The target is an enoyl-CoA hydratase-related protein from Actinomycetes.

Target sequence: MPTLDRQDAVFLLELGDGENRFHPDWIASVDAALEQVEQAEGPRALVTTASGKFFSNGLDLDWLSGHSDQHESYILGVHRLLARVLALPVITVAALQGHTFAAGAMLSLAHDFRVMRADRGFWCLPEADIGLPFTRGMSRWCRPG

Starting binder: SASRWDRLRQKLIEFLRRIPRAESPEEEEEIIAEMEEYVRNFKSDADDDDDEEDFFVDFIRRR

Co-folded model of the target and the binder:
Amino acid sequence: MPTLDRQDAVFLLELGDGENRFHPDWIASVDAALEQVEQAEGPRALVTTASGKFFSNGLDLDWLSGHSDQHESYILGVHRLLARVLALPVITVAALQGHTFAAGAMLSLAHDFRVMRADRGFWCLPEADIGLPFTRGMSRWCRPG
Amino acid sequence: SASRWDRLRQKLIEFLRRIPRAESPEEEEEIIAEMEEYVRNFKSDADDDDDEEDFFVDFIRRR
């Protein structure tokens, strides 16, 4: 589950040590962490990272398959989380220590900066969701394991 | 020993302490440029498999 720590002016958001899928409880925990960053006073910044193999494996399709009546509200909740990161009034860096997929890739794009660890993962976003100049590098990072 | 990734992450934290304390948009831009240059040179200075590591900085001015 996500945790938030602070070193001086820099908040450190850890997404977890597993697949870090967008389960509703995981989303709520990230949202609460972002609220703490937003509510803090003075100069501050955010680094988002994770531990282990994944930065994020994207949507929690297992949860969704058991809750199909909540499909629209779930997707809206994911989009609201991404928008909150994008609109956060601090400088944000995504430190991509591992595999980053789909909604996880969208999360990384919502940050101001991304730095990816090339020896340990890949980054993949479906082409239909990309309209930005950096997409030329996607095929290098979008590999099946 | 501590990985090159851990050292890079700690350096990013150092830049991120400075950026929100910039006294002007020009100073903020200079610190951001220093951070980008550090990340670029960190990759190129390593002797091992650092040519496998990619950085992209596409939205540095969204805010």

All structures and binding outcomes here are computer predictions, not measurements.

Problem: The starting binder is the first parent. What does I60L, in its strand, do to binding?

Solution: The candidate is predicted to bind worse. I60 only grazes target D112 and F113, yet with leucine the binder cannot be placed reliably. Isoleucine's β-branched side chain may suit the strand better.

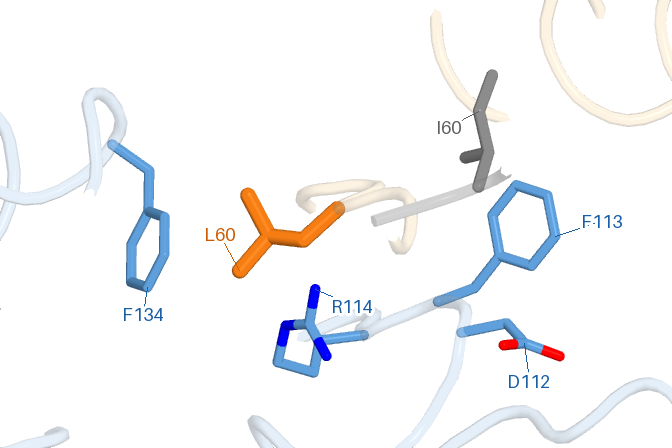
I60L near target D112, F113 and R114, with the old side chain gray, the new one orange and target residues blue. Throughout, dashed lines are the polar contacts of just the one model drawn; the description keeps to bonds found in a majority of the models.

Problem: How does F59Y, next door in the strand, fare?

Solution: Predicted affinity falls sharply. F59 has just a marginal contact with target R114, while Y59 leaves no dependable model of the complex. The added hydroxyl may be hard to accommodate, but the contacts do not explain so large a loss.

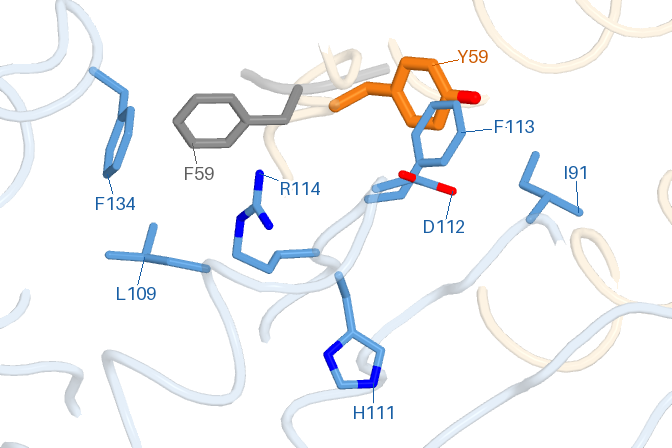
F59Y beside target D112, F113 and R114.

Problem: What follows from R21K+D54R+V57T+D58N, spanning the first helix, a loop and the strand?

Solution: Predicted affinity is about unchanged, so the parent stays. K21 preserves the salt bridge to target D8 and packing on P43, and position 54 remains peripheral. T57 gains packing on target F113, N58 hydrogen-bonds through the backbone with F113 and R114, and binder I60 pairs with the backbone of target D112. More contacts need not mean a better design.

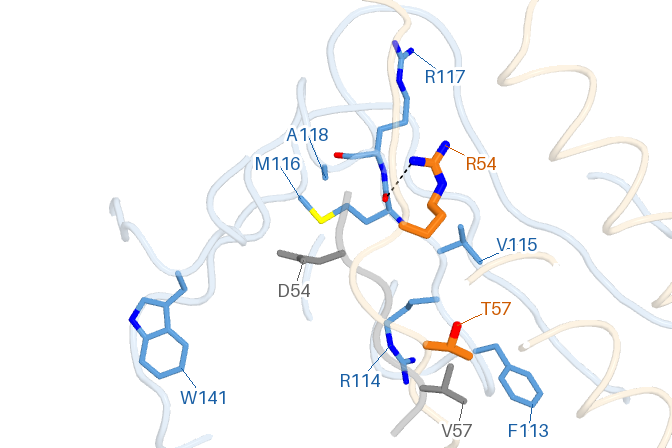
D54R and V57T along target F113 to A118.

Problem: Does R63K, at the binder's C-terminus, matter?

Solution: The edit is computed to be roughly neutral and is not kept. Lysine retains arginine's salt bridge with target D112 and also packs against it, so either cation seems to serve.

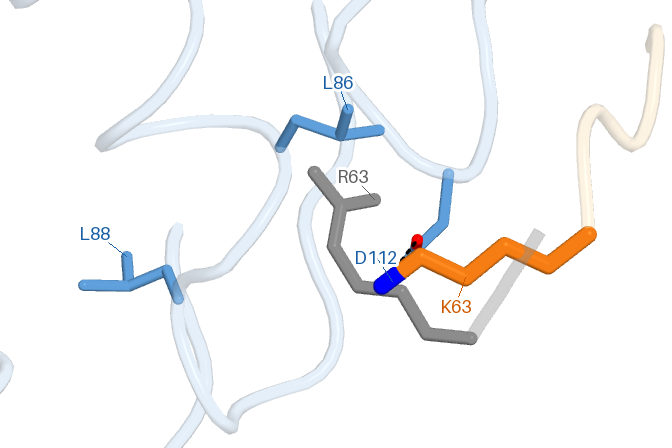
R63K near target L86, L88 and D112.

Problem: What about I19L+F56W, in the first helix and the loop before the strand?

Solution: This pair is expected to reduce affinity greatly. In the parent, I19 rests on target I91 and F56 has no lasting partner; the candidate has no trustworthy placement. Either the reshaped aliphatic side chain or the larger ring could be responsible.

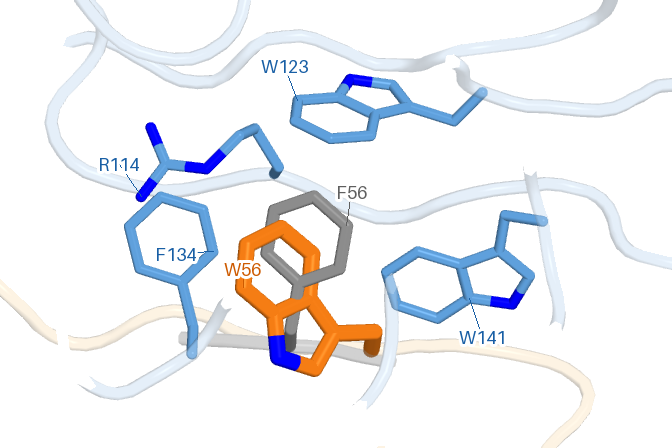
F56W with target R114, W123, F134 and W141.

Problem: How does the strand respond to D58V?

Solution: Predicted affinity rises, and this candidate becomes the parent. D58 skims target R114, whereas V58 lightly meets R114, V115 and M116, and binder F56 now packs against target A118. Valine's preference for strands is a plausible cause. Merely removing the charge may not suffice, since the earlier combination containing D58N brought no gain.

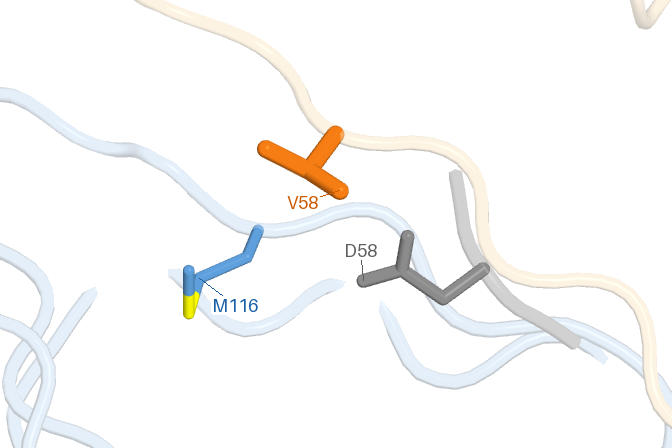
D58V next to target M116.

Problem: What does reversing a loop charge with E53K do?

Solution: The candidate is predicted to bind about as well as the parent, which stays. E53 scarcely reaches target D119 and K53 has no steady partner, suggesting that charge matters little here.

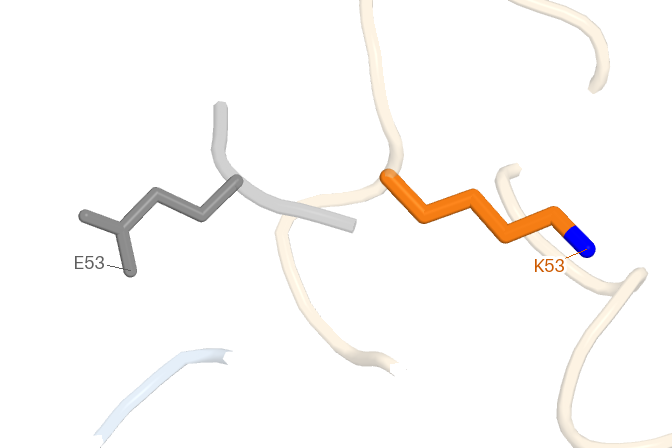
E53K, with no target residue close enough to draw.

Problem: How does L8Y+F59A, in the first helix and the strand, compare?

Solution: It is computed to be strongly unfavorable. In this parent, L8 brushes target V115 and F59 lies against F113 and V115; the candidate cannot be positioned with confidence. Losing the ring's hydrophobic packing is a likely cost, though the bulkier Y8 may contribute.

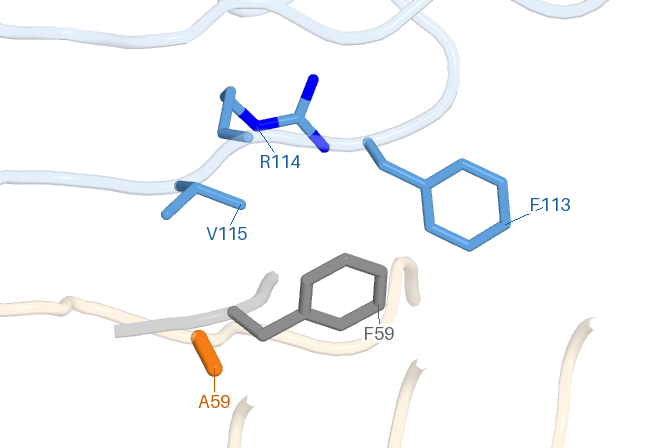
F59A opposite target F113, R114 and V115.

Problem: What comes of F56E+R63N, in the loops flanking the strand?

Solution: The pair is expected to enhance affinity and is carried forward. F56 packs against target A118 and shares a backbone hydrogen bond with it; E56 instead forms a salt bridge with target R143. Position 63 has no stable contact before or after. The new charge pairing may explain the gain, but neither edit is tested alone.

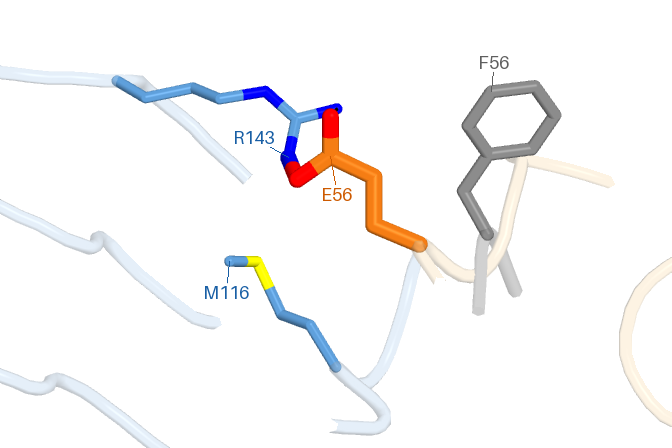
F56E with target M116 and R143.

Problem: What happens with L8A+P20N, both in the first helix?

Solution: The candidate is predicted to bind far worse. The parent's L8 is at the edge of target V115 and its P20 sits against P43 and R44, while the candidate yields no reliable arrangement. Both combinations replacing L8 fare badly, hinting that it supports the binder's fold, but P20N could also be the cause.

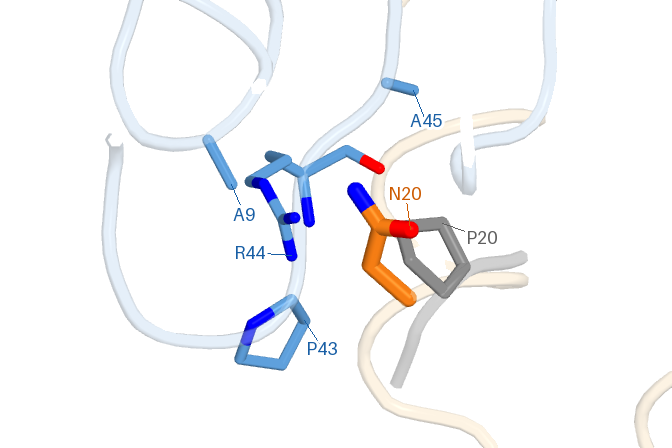
P20N near target A9, P43, R44 and A45.

Problem: What is the effect of M35Q in the second helix?

Solution: Predicted affinity falls steeply. M35 makes only light contact with target F113 in this parent, yet Q35 leaves the binding mode uncertain. A polar amide probably fits poorly where the binder's hydrophobic core meets that aromatic ring.

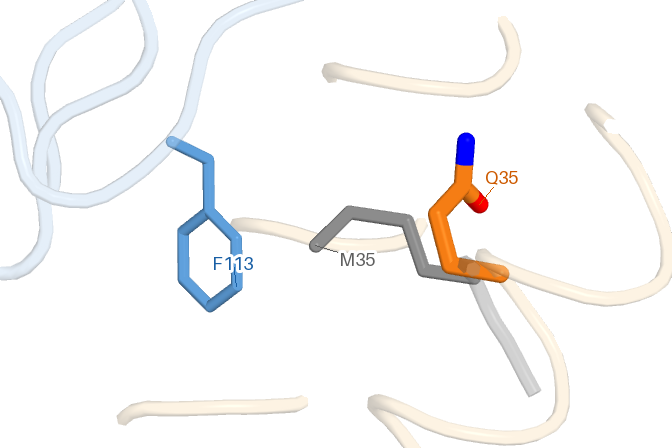
M35Q beside target F113.

Problem: Does F55L+V57T, where loop meets strand, change anything?

Solution: Predicted affinity holds about level, and the parent is retained. Leucine packs against target R117 as phenylalanine does, so a ring seems unnecessary at 55. Position 57 trades a faint contact with target V115 for equally faint ones with M116 and A118.

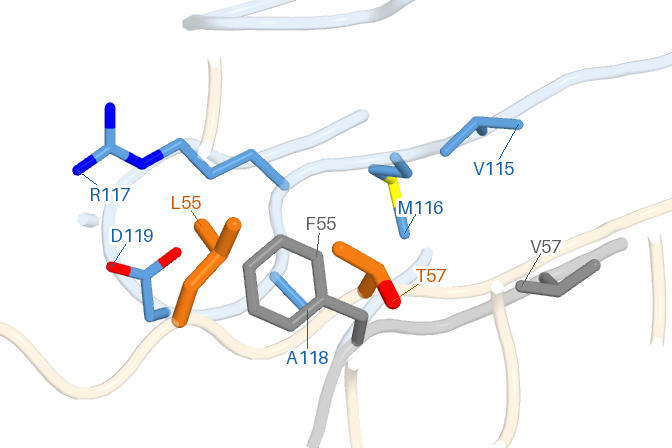
F55L and V57T along target V115 to D119.

Problem: What does V57A do at the same junction?

Solution: The edit is computed to be favorable and joins the parent. Where valine grazes target V115, alanine grazes M116, R117 and A118. Binder Q10 gains a hydrogen bond to target Q7, and binder E52 a salt bridge to target R117, while binder L16 and I60 lose packing on target I91 and R114, respectively. A small side chain may let the binder settle in a way that branched valine and threonine do not.

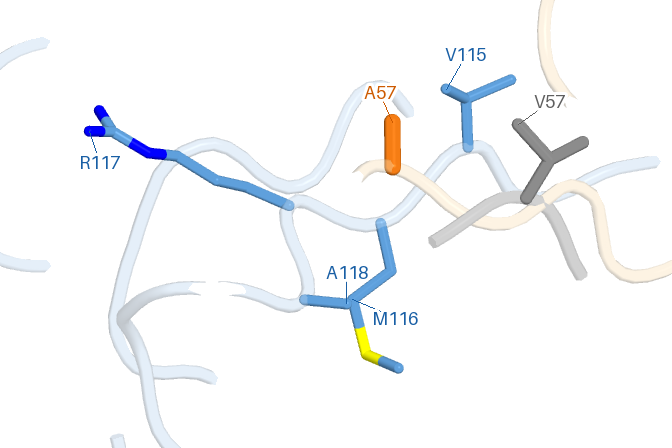
V57A near target V115 to A118.

Problem: How does shortening a first-helix amide with Q10N turn out?

Solution: No real change in affinity is expected, and Q10 stays. Asparagine loses the hydrogen bond to target Q7 without finding another partner, so that bond probably contributes little.

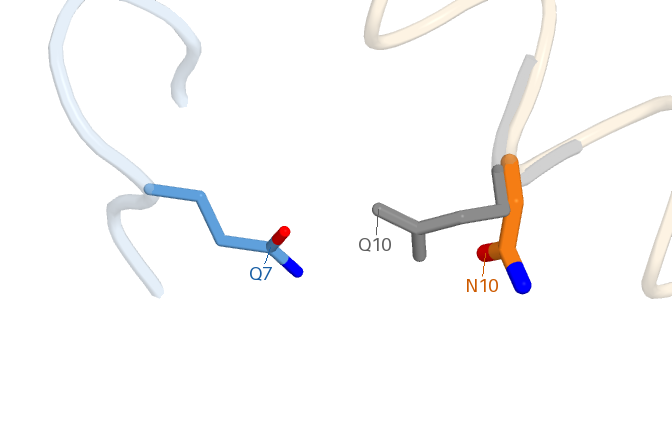
Q10N beside target Q7.

Problem: What results from I32F+E56F, in the second helix and the loop?

Solution: The candidate is predicted to bind much worse. F32 adds target I91 to the existing F113 contact, and F56 keeps the backbone hydrogen bond and packing that E56 makes with target A118 in this parent. However, binder L16 loses packing on target V10 and A45, as does binder R21 on target P43. The larger F32 may displace the first helix, though losing the charge at 56 may also matter.

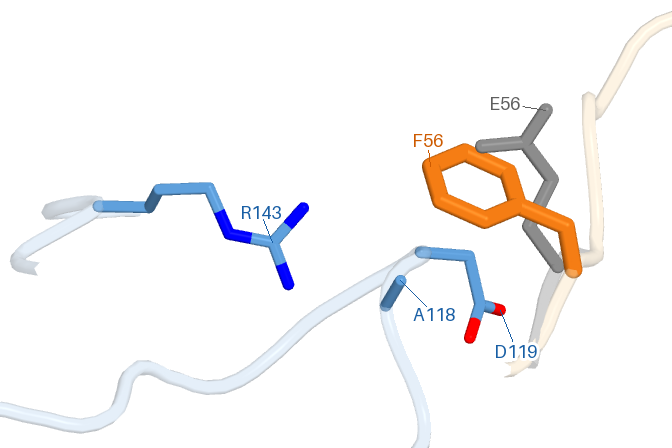
E56F with target A118, D119 and R143.

Problem: How does R17D+P20A+D54G+R61P, in the first helix and the loops around the strand, perform?

Solution: Predicted affinity rises, and all four edits are kept. R17 packs on target D8; D17 instead hydrogen-bonds to the backbone of A9, despite lying near D8's like charge. A20 maintains proline's packing on target P43 and R44, and position 54 still only skims target D119. P61 replaces arginine's packing on target F113 with a backbone hydrogen bond to R114. Meanwhile, binder R21 loses target D8 and P43, and binder L16 loses target A45. These mixed changes do not single out a cause.

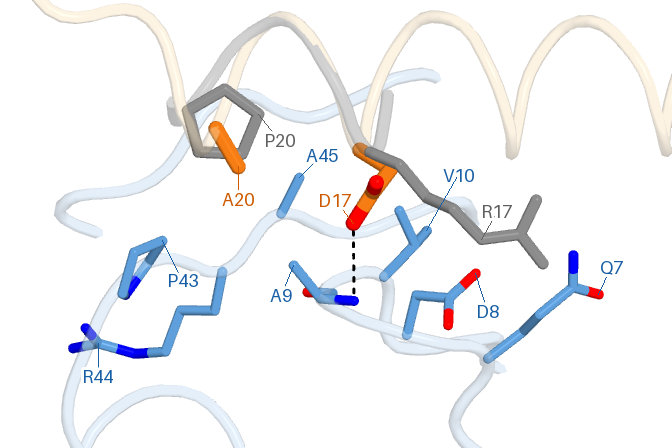
P20A and R17D near target D8, A9, P43 and R44.

This candidate is the best overall, predicted to bind far better than the start, with a confidently modelled interface: SASRWDRLRQKLIEFLDRIARAESPEEEEEIIAEMEEYVRNFKSDADDDDDEEGFEAVFIPRN

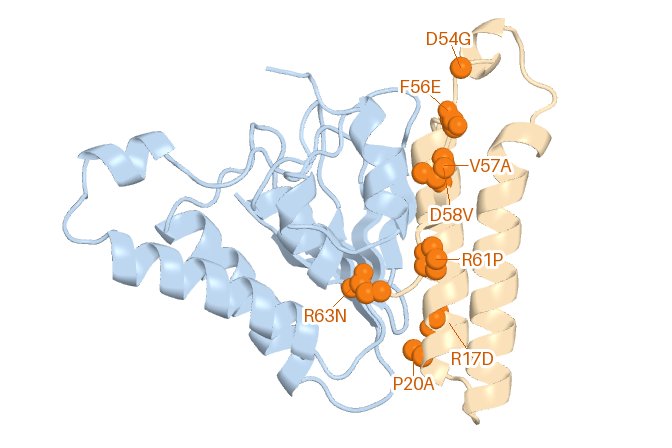
The final complex, with the target pale blue, the binder pale orange and side chains that differ from the start as orange spheres.

The predictions favor a binder that covers this target's strands with hydrophobic side chains. On the first helix, W5 lies against target A95, L96, Q97, V115 and R117, while aliphatic L12, I13, L16 and I19 cover a patch including target V10, V47, I91, V93 and V115. Binder R9 pairs with target E14, and a compact alanine or proline at 20 fits against target P43 and R44. Binder I32, V39 and F59 add nonpolar packing around target F113 and V115.

They also favor a binder strand whose backbone pairs with target R114 and M116, with β-branched V58 and I60, a small residue at 57 and, less certainly, glutamate at 56. Binder positions 10, 53 and 63 appear tolerant. Edits to avoid are glutamine at 35, tyrosine at 59 and leucine at 60; replacing L8 or I19 and enlarging I32 are also suspect, though seen only in combinations.